Designing a small helical binder for an HxlR-type helix-turn-helix protein

The binder covers a surface built from the target's helices, a pair of strands and the loop between those strands. It is a mixed surface, with leucines lying among charged and polar side chains. The target is a bacterial HTH hxlR-type domain-containing protein, and the binder has 63 residues and three helices.

Target sequence: MKLRKEYTCPLEFIHDILRGKWKTVIMWQIYYRKNPSLSQLQKDIKGISQKILLEQLNELLEYKLVSKEKSLGYPLNVQYYITNDKGMKVIEALKIYQKLGEIYLDELKSISK

Starting binder: SIEEFKERVERIFEENKGSENGKEPLSDFLYDFMLDYLYGASDEEFDKAFDIVRSLLAKLLNS

Predicted complex (target, then binder):
């Protein structure tokens, strides 16, 4: 990911890191599913291509919003985690967005009734 | 290099393709190995590496 030389404010920097259709959805699924594997993420996120998942997950790892752990021994296993500081700050903001989304979706259902 | 990456993933594939745990752990591991290897790589290098891993794993599905 290419970063800008100058930012208007710190919010704009975070927006660039989280840019992309799927990054916040990926983070939410990692949090909600409690340390999923890559295959589990692929199955759980409807419509994401495997290549896009890998690309966006790689950026989340680069900026330490997500971390991973490989199990030793058998079977081969890689699990993804939300980082305790930076990643959890995003999760707390996403909890607020989830509540707002619920309000809007409820309003839409009431209108289409 | 992409040639070194290919040799490394082929070795991992051959050592683990007969695993009793199914195909998903190997797939997850190889794609994760790709991410580690390609830290800072160009989009072009990413695409080549992805195709290599995908082609290897296709052998498991077509057997």
């Amino acid at each position: 990911m290419k970063l800008r030389k100058e930012y208007t404010c710190p919010l704009e920097f975070i927006h660039d890191i989280l840019r992309g259709k799927w990054k916040t959805v990926i983070m939410w699924q990692i949090y909600y599913r409690k340390n999923p594997s890559l295959s589990q993420l692929q199955k759980d996120i409807k419509g994401i291509s495997q290549k896009i998942l890998l690309e966006q997950l790689n950026e989340l790892l680069e900026y330490k919003l997500v971390s991973k752990e490989k199990s030793l021994g058998y079977p081969l296993n890689v699990q993804y985690y939300i980082t305790n500081d930076k990643g959890m700050k995003v999760i707390e903001a996403l909890k607020i967005y989830q509540k707002l989304g619920e309000i809007y979706l409820d309003e839409l259902k009431s209108i289409s009734k | 290099s992409i040639e070194e990456f290919k040799e490394r993933v082929e070795r991992i594939f051959e050592e683990n393709k007969g695993s009793e745990n199914g195909k998903e752990p190997l797939s997850d591991f190889l794609y994760d190995f790709m991410l580690d290897y390609l830290y800072g790589a160009s989009d072009e290098e990413f695409d080549k590496a992805f195709d290599i891993v995908r082609s290897l794993l296709a052998k498991l599905l077509n057997s």

All structures and outcomes here are a model's predictions, unverified by experiment. Each mutant is compared with its parent, the best design so far, which changes only when a mutant is carried forward. Mutations are always in the binder.

Could aspartate in place of Glu20, with leucine in place of Phe46, cost the binder some of its grip? Result: Yes, the predicted grip loosens. In the parent, the backbone of loop residue Glu20 hydrogen-bonds to the target's Tyr74, while Phe46, in the third helix, rests on the target's Lys51, Leu54 and Glu55. The mutant cannot be placed reliably, and either mutation could be responsible.

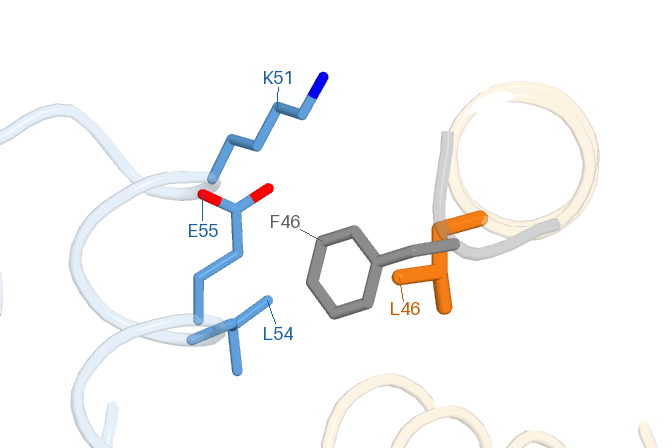
Leucine in place of Phe46 near target Lys51, Leu54 and Glu55, with the old side chain gray, the new one orange and the target's residues blue. These views use one predicted model apiece and draw its polar contacts as dashes; the description keeps to bonds found in a majority of the models.

Would tyrosine in place of Phe46, with isoleucine in place of Phe50, tighten or loosen the grip? Result: Likely neither, the model predicts. Tyr46 only grazes the target's Glu55 and Asn58, but Ile50 keeps phenylalanine's contacts with target Lys51 and Leu54. New contacts elsewhere, including binder Asn21 with target Leu76, may offset the loss.

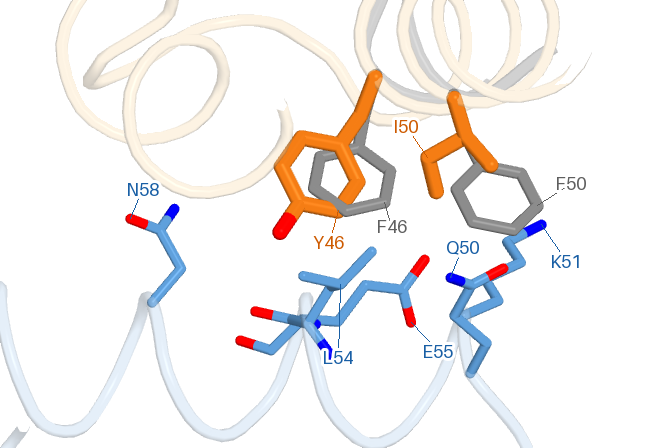
Tyrosine in place of Phe46 and isoleucine in place of Phe50, near target Lys51, Leu54, Glu55 and Asn58.

Does leucine in place of Asn21 improve recognition of the target? Result: No, predicted recognition is about the same. This loop position still lies against the target's Tyr74 and Pro75. The hydrogen bond to Tyr74 goes, as does one between binder Asp32 and target Tyr80, suggesting that neither is essential.

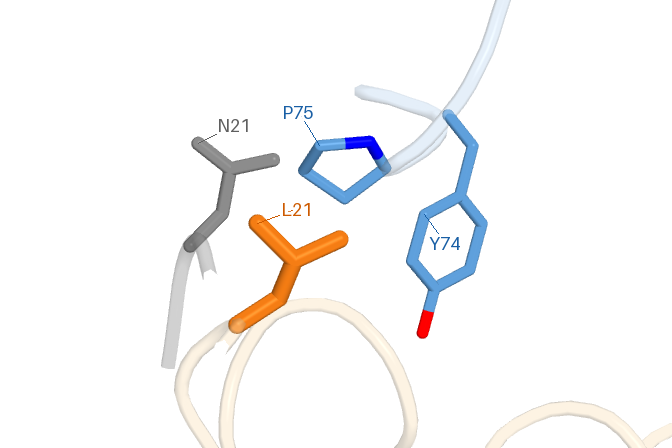
Leucine in place of Asn21, beside target Tyr74 and Pro75.

How does valine in place of Leu35 change binding? Result: It erodes predicted binding. From the second helix, Leu35 reaches the target's Leu54 and Asn58. The shorter valine reaches only Asn58, and binder Met34 also loses Leu54, so less of that nonpolar side chain is probably covered.

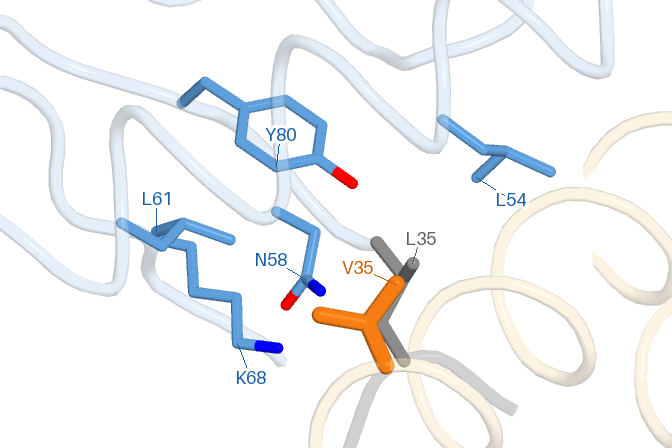
Valine in place of Leu35, near target Leu54 and Asn58.

Could alanine in place of Leu35 weaken the binder's hold? Result: Yes, the modelled hold weakens. A lone methyl group scarcely brushes target Asn58, and again neither this position nor binder Met34 contacts target Leu54.

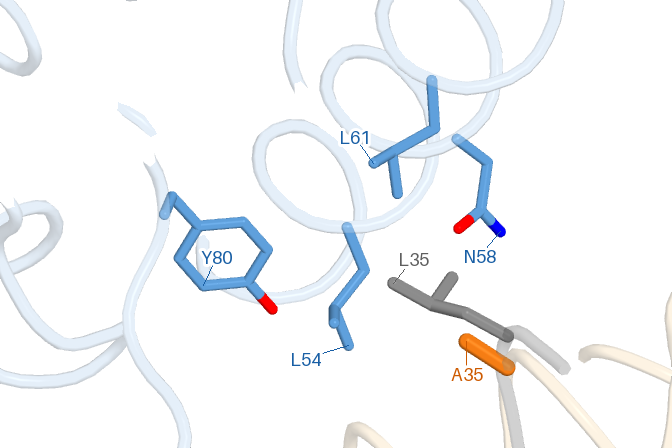
Alanine in place of Leu35, near target Leu54, Asn58 and Leu61.

Would phenylalanine in place of Leu35 tighten or loosen the grip? Result: Loosen it, by prediction. The ring keeps the target's Leu54 and Asn58 and adds Leu57, Leu61 and Tyr80. Yet binder Met34 loses Leu54, just as with valine and alanine. Leucine's shape may let its neighbors settle, which would matter more than touching extra residues.

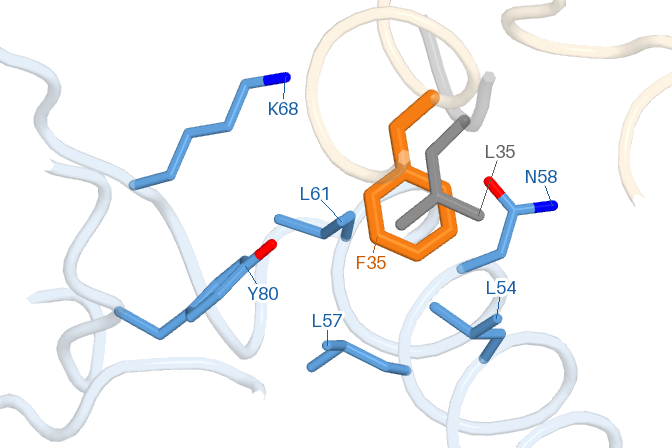
Phenylalanine in place of Leu35, among target Leu54, Leu57, Asn58, Leu61 and Tyr80.

Does glutamine in place of Asn21 improve recognition? Result: Yes, predicted recognition improves. The longer amide gives up the hydrogen bond to target Tyr74 but still lies against Tyr74 and Pro75, and now reaches Leu76 and hydrogen-bonds to its backbone. Binder Leu26 also gains contact with Leu76, so the target's loop seems better held. This mutant becomes the parent.

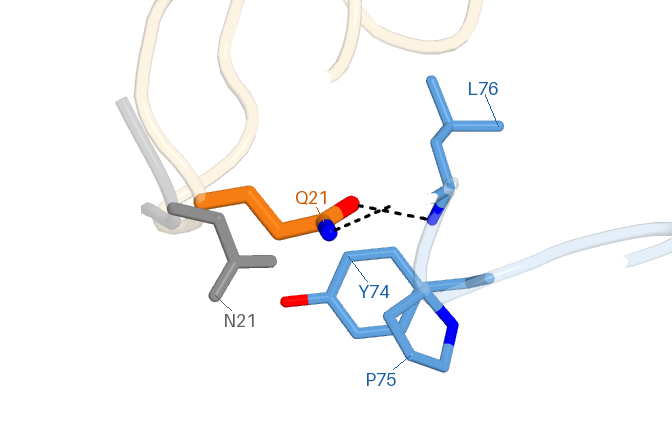
Glutamine in place of Asn21, beside target Tyr74, Pro75 and Leu76.

What do isoleucine in place of Leu26 and tryptophan in place of Asp28 do to binding? Result: They erode computed binding. Both sit in the second helix. Ile26 loses target Leu76, as do binder Asn16 and Gln21. Trp28 lies against the target's Leu38, Ser39 and Gln42 but lacks aspartate's hydrogen bonds to Ser37 and Ser39. Either loss could explain the decline.

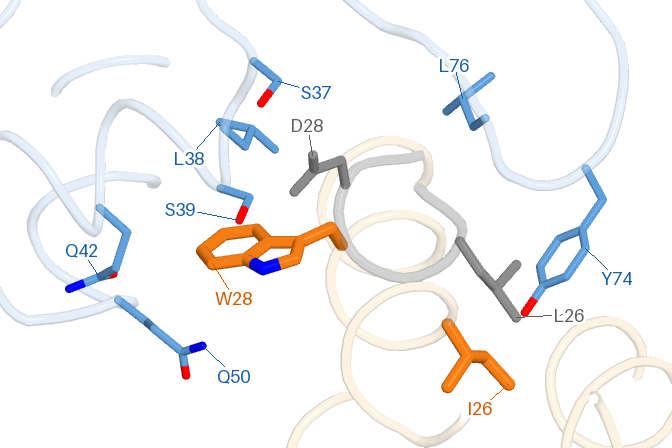
Tryptophan in place of Asp28 and isoleucine in place of Leu26, near target Ser37, Ser39, Gln42 and Leu76.

Could glutamate in place of Gln21 cost the binder some grip? Result: Yes, the predicted grip loosens. Glutamate keeps the target's Tyr74 and Pro75 but loses Leu76, which binder Asn16 and Leu26 also release. It has glutamine's length but cannot donate a side-chain hydrogen bond, a plausible reason for losing the link to Leu76's backbone.

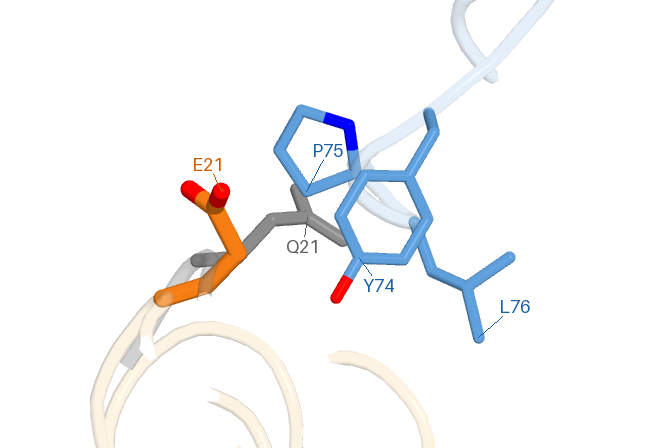
Glutamate in place of Gln21, beside target Tyr74, Pro75 and Leu76.

Would proline in place of Asp28, with isoleucine in place of Phe29, tighten or loosen the grip? Result: Loosen it greatly, the model predicts. No dependable arrangement emerges. Proline cannot make aspartate's bonds to target Ser37 and Ser39 and may distort the helix, while isoleucine removes a ring that rests on target Leu76. Their effects cannot be separated.

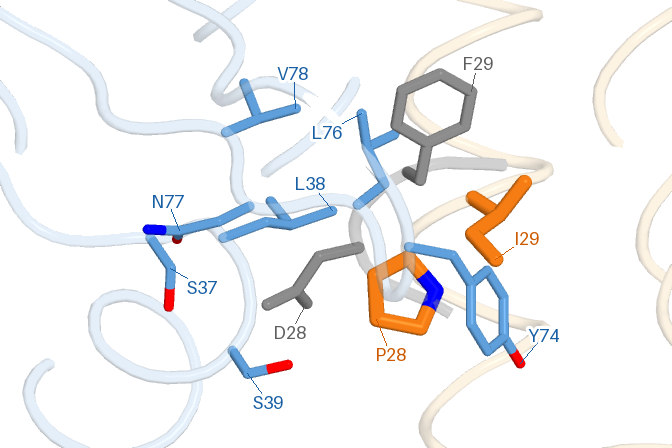
Proline in place of Asp28 and isoleucine in place of Phe29, near target Ser37, Ser39 and Leu76.

Does serine in place of Asp32 improve recognition? Result: Yes, modelled recognition improves. Asp32, in the second helix, forms salt bridges with the target's Lys68 and Lys70 and a hydrogen bond with Tyr80. Serine gives these up, hydrogen-bonds to Lys68 through both side chain and backbone, and still touches Val78. A small polar group may fit these strands better, with binder Asp36 remaining to pair with the lysines. This mutant becomes the parent.

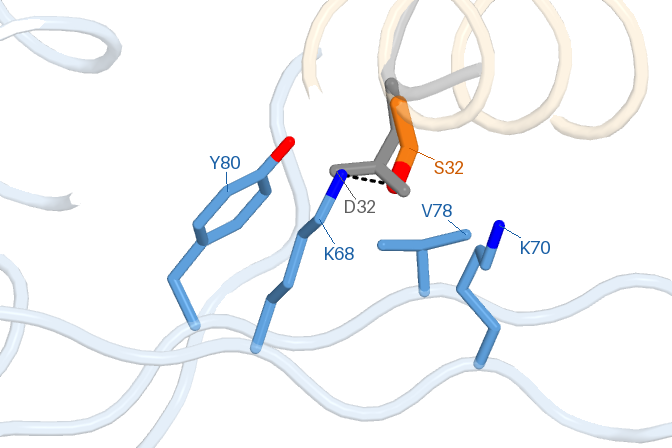
Serine in place of Asp32, facing target Lys68, Lys70, Val78 and Tyr80.

How do methionine in place of Gln21 and tyrosine in place of Leu35 change binding? Result: They sharply erode predicted binding. Met21 touches the target's Tyr74 and Leu76 but loses Pro75 and the bond to Leu76's backbone. Tyr35 loses target Leu61, which leucine reaches in this parent, and binder Met34 again leaves target Leu54. Both mutations may contribute.

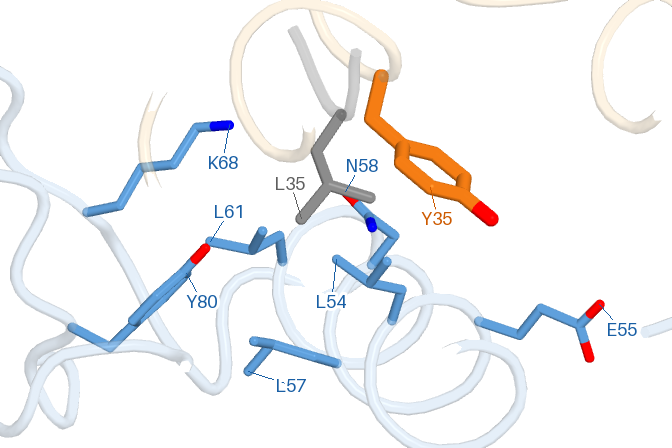
Tyrosine in place of Leu35, near target Leu54, Asn58 and Leu61.

Could glutamate in place of Asp28, with arginine in place of Tyr31, weaken the hold? Result: Yes, the computed hold is far weaker. Glu28 still bonds to target Ser39 but loses Ser37. Arg31, also in the second helix, keeps the target's Leu38 and Leu54 but loses tyrosine's hydrogen bond to Gln50. The binder shifts, and its Glu24 loses a salt bridge to target Lys43. Perhaps the longer, more flexible pair positions the helix poorly.

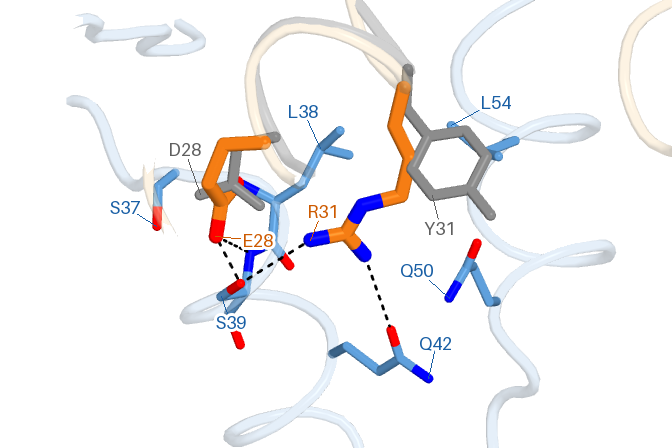
Glutamate in place of Asp28 and arginine in place of Tyr31, near target Ser37, Leu38, Ser39, Gln50 and Leu54.

Would aspartate in place of Phe46 tighten or loosen the grip? Result: Loosen it greatly, by prediction. The ring's contacts with the target's Lys51, Leu54 and Glu55 vanish, with nothing lasting to replace them. A short, charged side chain probably covers Leu54 poorly and may be repelled by Glu55.

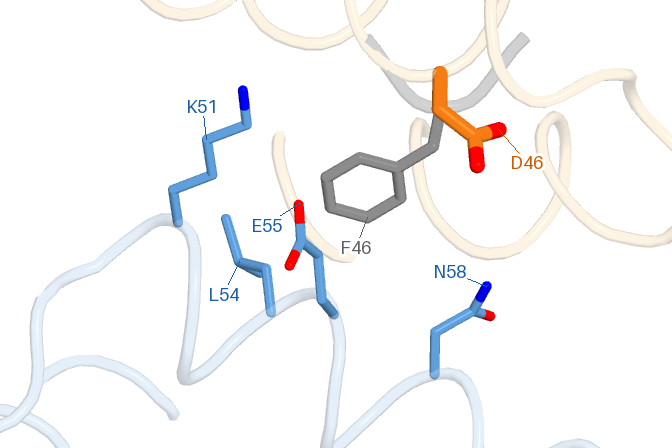
Aspartate in place of Phe46, near target Lys51, Leu54 and Glu55.

Does histidine in place of Asp36, with isoleucine in place of Phe46, improve recognition? Result: No, predicted recognition is far worse. The model finds no trustworthy placement. The second helix gives up the charge that pairs with target Lys68 and Lys70, and the third gives up its ring over target Leu54; either could be decisive.

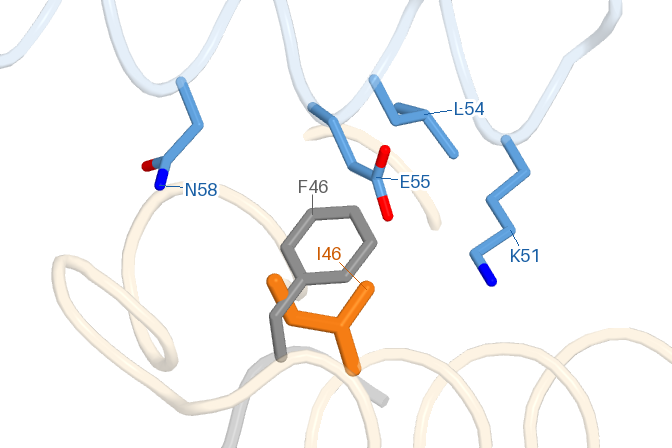
Isoleucine in place of Phe46, near target Lys51, Leu54 and Glu55.

What do leucine in place of Tyr39 and tyrosine in place of Phe50 do to binding? Result: They boost predicted binding. Leu39, in a loop, keeps target Glu62 and adds nonpolar contact with Leu61. Tyr50 keeps the target's Lys51 and Leu54 and adds a hydrogen bond to its Gln50. Either gain may help, and both mutations are carried forward.

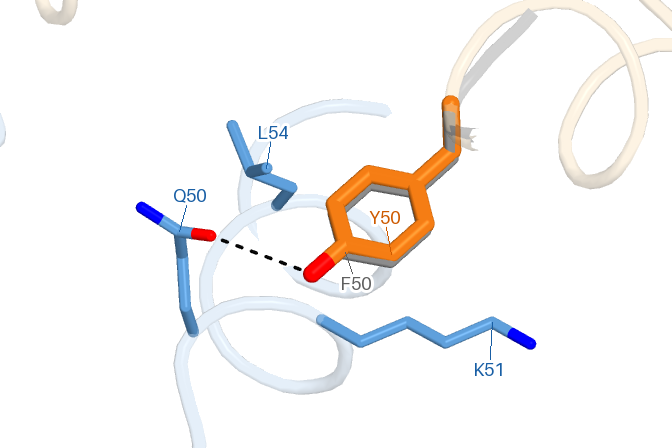
Tyrosine in place of Phe50, beside target Gln50, Lys51 and Leu54.

Could tyrosine in place of Phe29, with serine in place of Leu38, cost the binder some grip? Result: No, the predicted grip tightens. Tyr29 keeps the target's Lys70 and Leu76, adds Val78 and hydrogen-bonds to the backbone of Ser71. Binder position 38, in the second helix, only skims target Asn58 before and after. The contacts point toward tyrosine, though neither mutation is tested alone. Both are carried forward.

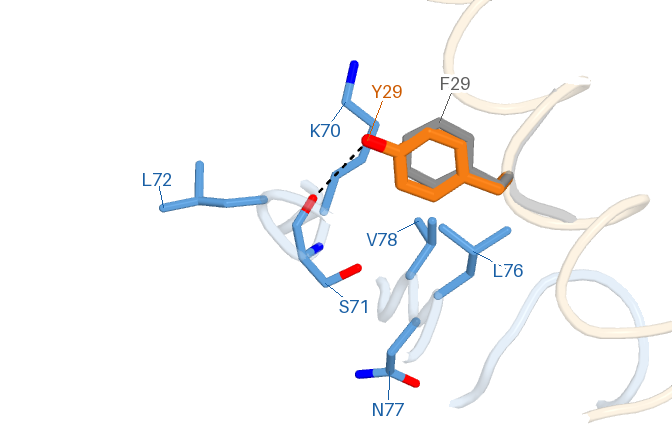
Tyrosine in place of Phe29, among target Lys70, Ser71, Leu76 and Val78.

This last mutant is the best overall, with a confidently modelled interface and far better predicted binding than the start. It carries Gln21, Tyr29, Ser32, Ser38, Leu39 and Tyr50.

Final binder: SIEEFKERVERIFEENKGSEQGKEPLSDYLYSFMLDYSLGASDEEFDKAYDIVRSLLAKLLNS

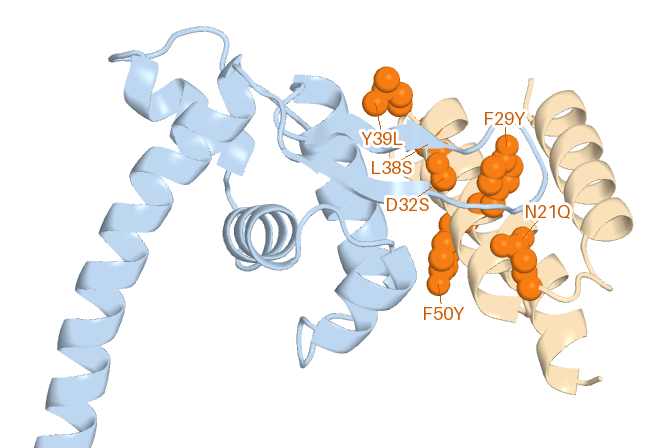
The final complex, with the target pale blue, the binder pale orange and side chains that differ from the start as orange spheres.

What, then, does this target want? Over its helical patch around Leu54 and Leu61, the predictions favor binder Leu35 and an aromatic ring at position 46, supported by Met34, Leu39 and Tyr50. At its loop around Leu76, they favor a long, neutral amide at binder position 21, with Leu26 and Tyr29 alongside. Facing its Lys68 and Lys70, they favor a small serine at 32, with Asp36 retained. The best design also keeps Asp28 bonded to target Ser37 and Ser39, and Tyr31 to target Gln50, though these two are changed only in paired mutations. The predictions argue against shrinking or enlarging the binder's Leu35, placing a negative charge at 21 or 46, and trading hydrogen bonds around 28 and 31 for bulk or length.